Biochemist: The target is 5-carboxymethyl-2-hydroxymuconate isomerase from Rhodobacterales: MPHATLSYSADLDIDAPALLQEIEEILNAHDPGAGPCKGRAYPAQEFLHTHVLIRISALSKPHRDAAFTAALLSDLEMRIKARLSQACYFTLAIDYSGPNYVTNRFTPEA

The starting antibody Fv, numbered sequentially along each chain, is: VH: EVQLLESGGRLVQPGGSLTLSCAASGFTLNNGVMSWLRQAPGKGLEWVSGINLSNGVTYYAASVKGRFTISRDNSKNTLYLQMNSLTADDTAVYYCAKIGVTPETAYGFAYWGQGTLVTVSS VL: DIQMTQSPSTLSASVGDRVNITCRASQSINSYLAWYQQKPGKAPKFLMYKASNLQTGVPSRFSGSGSGTEFTLTISSLQPDDFATYYCQHAGIAGTTFGQGTKVEIK

Structural biologist: Every structure here is computed, and each binding outcome is a prediction drawn from those structures, not a measurement.

Biochemist: Does heavy T102V damage binding?

Structural biologist: It does; predicted binding suffers. Threonine and valine alike only graze target A82 from this CDR-H3 position. However, neighboring heavy V101 loses its packing on target M78 and K81 and its backbone hydrogen bond to A82. The threonine hydroxyl may help shape the loop.

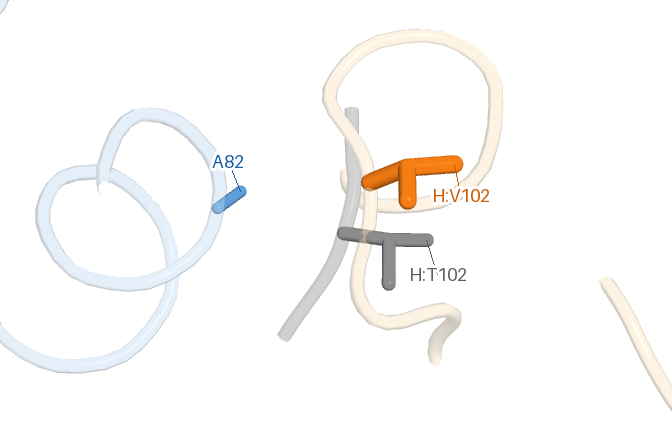
Heavy T102V near target A82, with the old side chain gray, the new one orange and target residues blue. Here and below, any dashes link polar atoms that lie close in one sampled model; the text follows the consensus of the predictions, so the two can differ.

Biochemist: Are heavy G100F, heavy A106F and light G92R together beneficial, detrimental or neutral?

Structural biologist: Strongly detrimental, in the prediction. In the baseline, heavy G100 brushes target M78, heavy A106 packs against M78 and R79, and light G92 skims D75 and R79. The mutant cannot be placed reliably on the target. So much added bulk may crowd that helix, but no single mutation can be blamed.

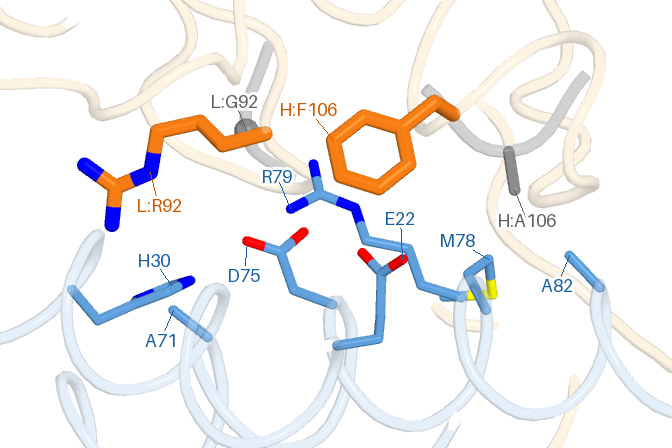
Heavy A106F and light G92R, laid onto the baseline pose, near target D75, M78, R79 and A82.

Biochemist: Is a mutant with heavy G32F, heavy S54R and light I93D likely to gain or lose affinity?

Structural biologist: It is predicted to lose a great deal, and its binding position is uncertain. Originally, heavy G32 just reaches target M78, heavy S54 hydrogen-bonds to E77, and light I93 lies against S74, D75 and M78. An aspartate near target D75 could be repelled, though the other mutations may matter as much.

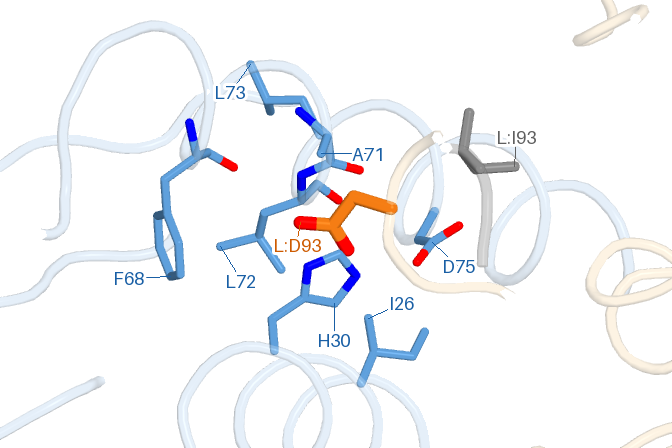
Light I93D, laid onto the baseline pose, near target H30, A71, L72 and D75.

Biochemist: Does light G92L make it a weaker binder?

Structural biologist: No, a stronger one by prediction, and this becomes the baseline. Where the CDR-L3 glycine hardly meets the target, leucine packs against A29 and D75. It probably fills spare room between the target's helices, outweighing the packing that heavy A106 and light Y32 lose on target R79.

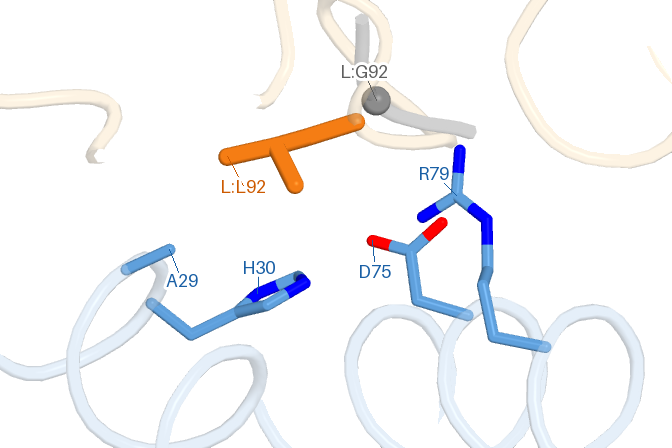
Light G92L among target A29, H30, D75 and R79.

Biochemist: With heavy A106M, heavy Y107D and light N30W, does it become less sticky?

Structural biologist: Yes, it is predicted to be less sticky. The methionine extends alanine's packing from target M78 to R79 and A82. The aspartate forms a salt bridge with target R79 but gives up tyrosine's packing and its hydrogen bond to E22. The tryptophan covers target E25, N28 and A29 without asparagine's bond to the E25 backbone. Heavy P103 also leaves target A82, and light I93 loses its backbone bond to D75. The gains apparently fall short of the losses.

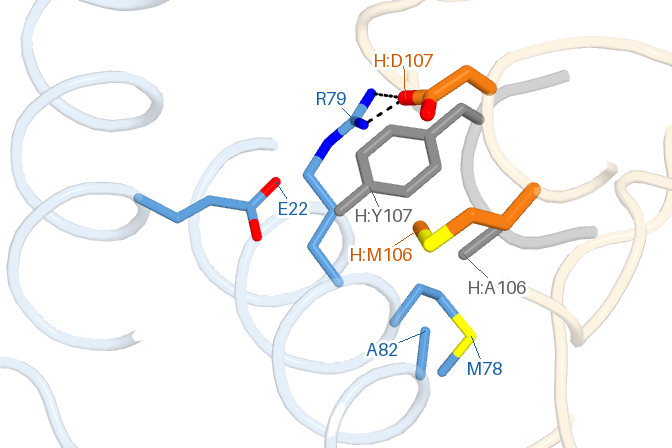
Heavy A106M and Y107D beside target E22, M78, R79 and A82.

Biochemist: How do heavy V101T, A106V and Y107N affect binding strength?

Structural biologist: Predicted strength increases, so all are carried forward. Heavy T101 gives up valine's packing on target M78 and K81, but heavy V106 fits against M78, R79 and A82. Heavy N107 trades tyrosine's packing and E22 bond for a hydrogen bond to target R79. Light S28, Y32 and L92 gain packing on target P32, R79 and H30 respectively, although light I93 loses its backbone bond to D75. Smaller or more compact side chains may seat the interface better, but the credit is shared.

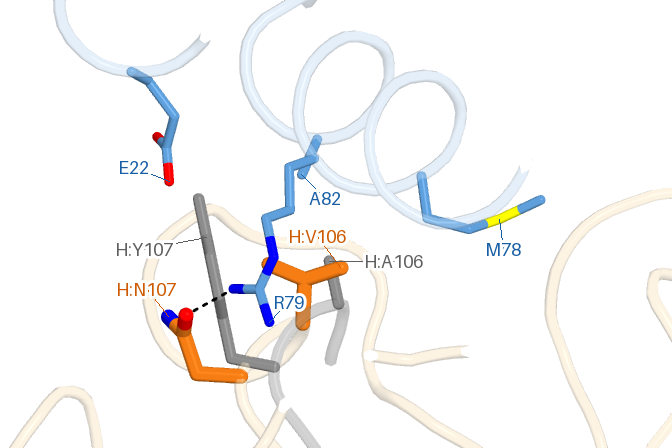
Heavy A106V and Y107N beside target E22, M78, R79 and A82.

Biochemist: Do heavy N52G and light Y32F together damage binding?

Structural biologist: They do; modelled binding suffers. Glycine removes the CDR-H2 asparagine's hydrogen bonds to target S74 and E77. Phenylalanine preserves tyrosine's packing on target E25, I26, A29 and R79, but has no hydroxyl for E22. Light I93 recovers contacts while light S28 loses one. The missing polar bonds are the likely cost.

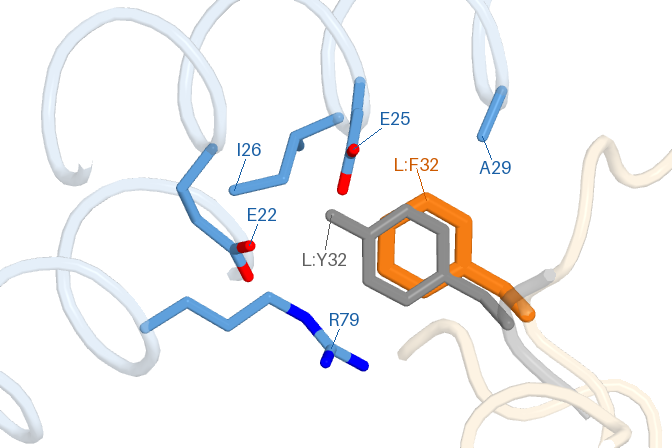
Light Y32F against target E22, E25, I26, A29 and R79.

Biochemist: Which label fits light N30D with light A91L: beneficial, detrimental or neutral?

Structural biologist: Detrimental, as computed. Light N30 hydrogen-bonds to the target's E25 backbone and rests on A29. Aspartate cannot donate that bond and brings negative charge toward a glutamate. Leucine, meanwhile, loses the backbone bond that light A91 makes to target R79. Either change could be responsible.

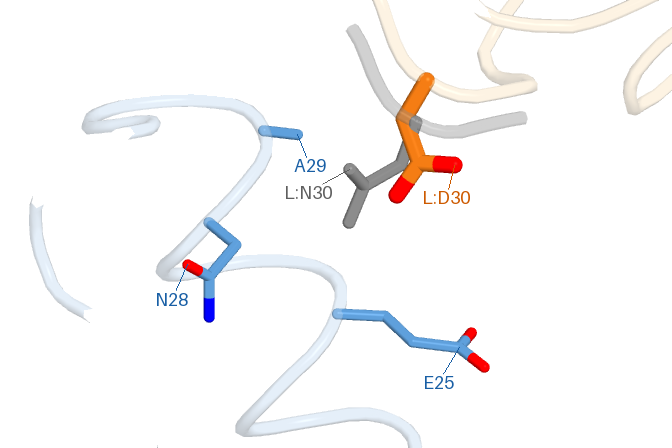
Light N30D near target E25, N28 and A29.

Biochemist: Should heavy G32K, light S28E and light A94P gain or lose affinity?

Structural biologist: The prediction is a large loss, which the contacts don't explain. Before and after, heavy 32 grazes target M78, light 28 packs on P32, and light 94 on A71. Light I93 even regains its backbone bond to target D75. Replacing glycine or introducing proline might strain a loop.

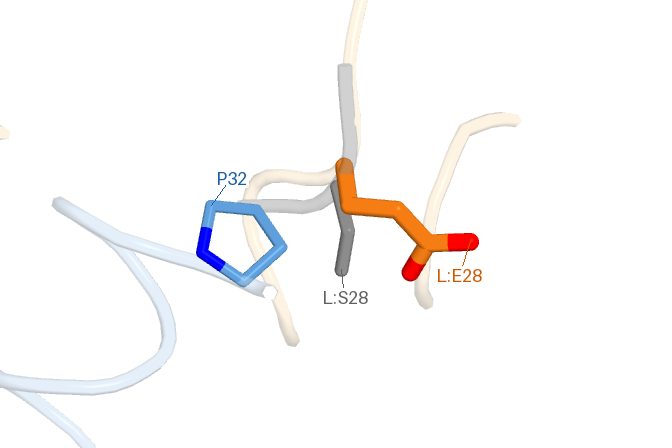
Light S28E beside target P32.

Biochemist: Do light N30D and I93Y make it a weaker binder?

Structural biologist: Yes, weaker in the model. The aspartate stays on target A29 but again lacks the E25 backbone bond. Isoleucine packs across target D75, M78 and R79, whereas tyrosine retains only R79, suggesting the ring fits poorly. Heavy Y59 also loses its hydrogen bond to target S74.

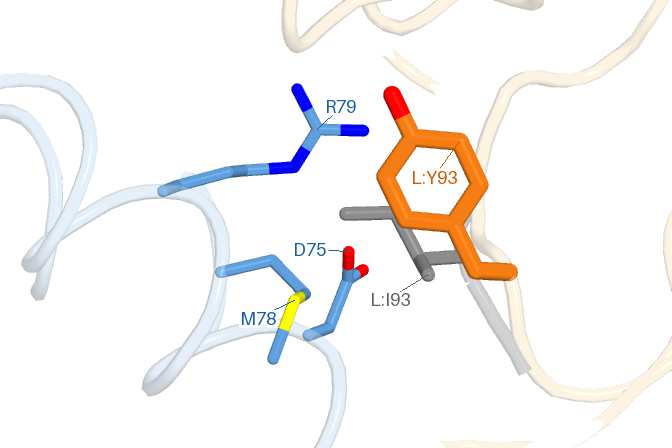
Light I93Y near target D75, M78 and R79.

Biochemist: With heavy T101I, does it become less sticky?

Structural biologist: No, predicted stickiness is about equal, so the baseline keeps threonine. Each residue merely brushes target A82, so the extra hydrophobic surface seems to find nothing to cover.

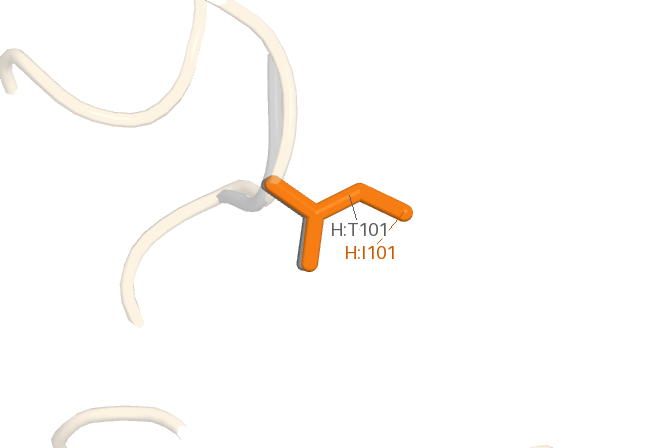
Heavy T101I, with no target residue close enough to be drawn.

Biochemist: What is the impact of heavy N107I, light Y32M and light I93N?

Structural biologist: Computed binding strength falls sharply. At heavy 107, packing replaces the hydrogen bond to target R79. The methionine holds only target A29, surrendering tyrosine's E22 bond and its contact with E25, I26 and R79. Light N93 bonds to the target's S74 backbone and stays on D75, but leaves M78 and R79. Heavy Y59, light S28 and light N30 lose contacts too. The damage looks widespread.

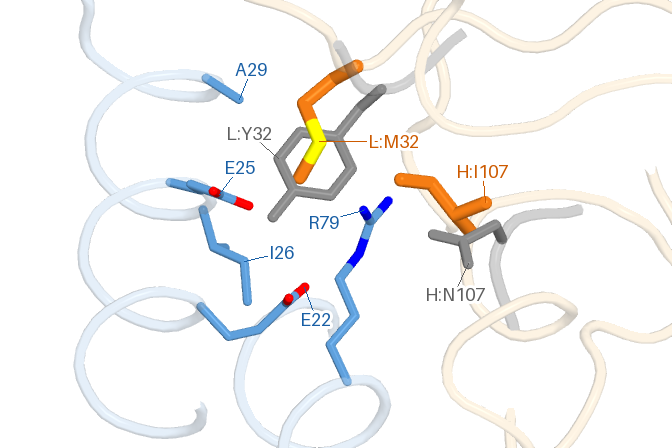
Light Y32M and heavy N107I near target E22, E25, I26, A29 and R79.

Biochemist: Does heavy Y59F damage binding?

Structural biologist: It doesn't; predicted binding improves, and this is the new baseline. The CDR-H2 tyrosine hydrogen-bonds to target S74 and the A70 backbone. Phenylalanine forgoes that, keeps the packing on A70 and A71, and adds packing on S74. Burying a hydroxyl means stripping away its water, and here the bonds may not repay that cost.

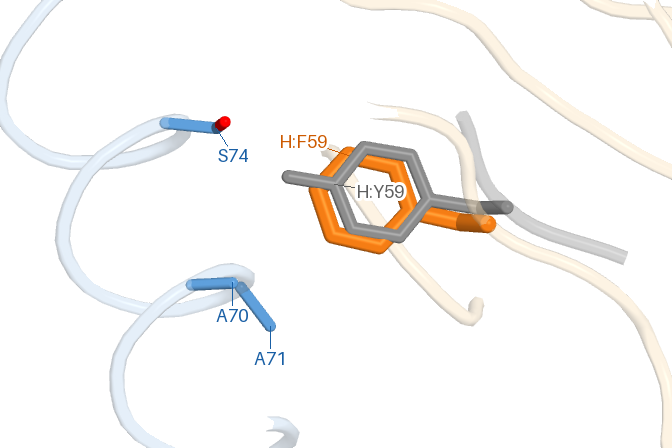
Heavy Y59F against target A70, A71 and S74.

Biochemist: Are heavy V33Y and light S28V beneficial, detrimental or neutral?

Structural biologist: Beneficial by prediction, and both join the baseline. The CDR-H1 tyrosine packs on target M78 as valine does, perhaps more fully, since aromatic rings pair well with methionine. Light V28 lets go of target P32, while light I93 regains its backbone bond to D75. Neither mutation is tested alone.

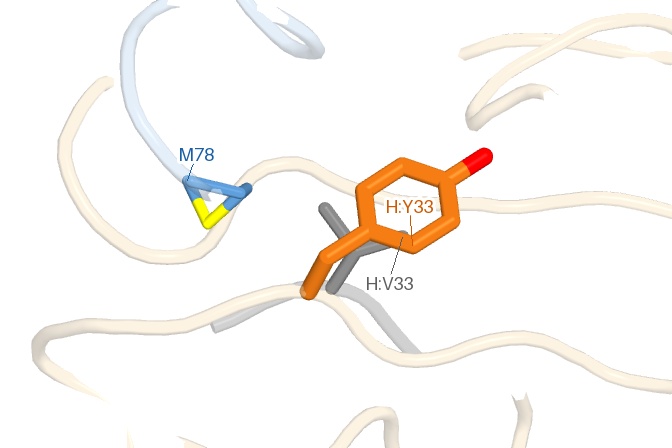
Heavy V33Y beside target M78.

Biochemist: Is heavy N52W likely to gain or lose affinity?

Structural biologist: It is predicted to lose heavily. Tryptophan packs on target A70, L73, S74 and E77 and still hydrogen-bonds to E77. But asparagine's bond to S74 disappears, as does heavy F59's packing there. Taken with the glycine mutant, this suggests the site needs a small polar residue more than added surface.

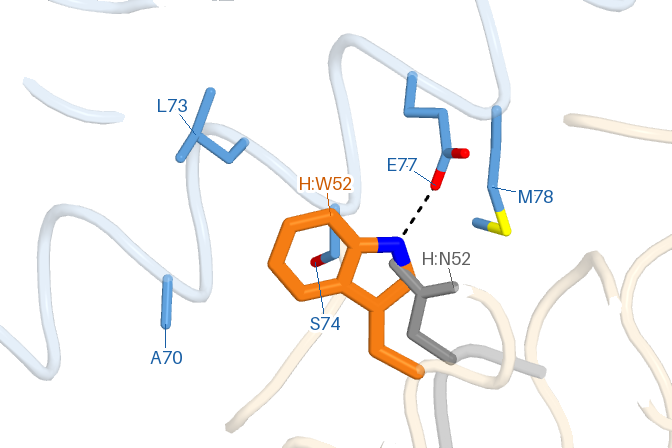
Heavy N52W among target A70, L73, S74, E77 and M78.

Biochemist: Which design comes out best overall?

Structural biologist: The one carrying heavy V33Y, Y59F, V101T, A106V and Y107N with light S28V and G92L. It has a confidently modelled interface and is predicted to bind far better than the start: VH: EVQLLESGGRLVQPGGSLTLSCAASGFTLNNGYMSWLRQAPGKGLEWVSGINLSNGVTFYAASVKGRFTISRDNSKNTLYLQMNSLTADDTAVYYCAKIGTTPETVNGFAYWGQGTLVTVSS VL: DIQMTQSPSTLSASVGDRVNITCRASQVINSYLAWYQQKPGKAPKFLMYKASNLQTGVPSRFSGSGSGTEFTLTISSLQPDDFATYYCQHALIAGTTFGQGTKVEIK

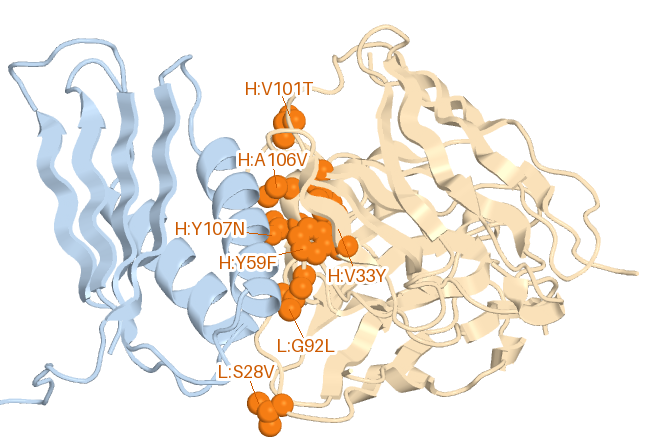
The final complex, with the target pale blue, the binder pale orange and side chains that differ from the start as orange spheres.

Biochemist: What does this target want from a binder?

Structural biologist: The predictions favor close hydrophobic packing on its helices. Heavy Y33, I99 and V106 and light I93 surround target M78. Heavy F59 lays a nonpolar ring on target A70, A71 and S74, and light L92 packs near H30. Light Y32 spans target E25, I26, A29 and R79, with its hydroxyl on E22.

They also favor well-placed polar partners: heavy N52 for target S74 and E77, heavy S54 for E77, heavy N107 and the light A91 backbone for R79, and light N30 for the E25 backbone. Light K50 pairs with target E22 and E25, and heavy N31 with K81, though neither is varied.

They argue against tryptophan at heavy 52 and valine at heavy 102. More tentatively, since these come only in combinations, avoid replacing heavy G32, removing the ring or hydroxyl at light 32, swapping out light I93, or putting aspartate at light 30.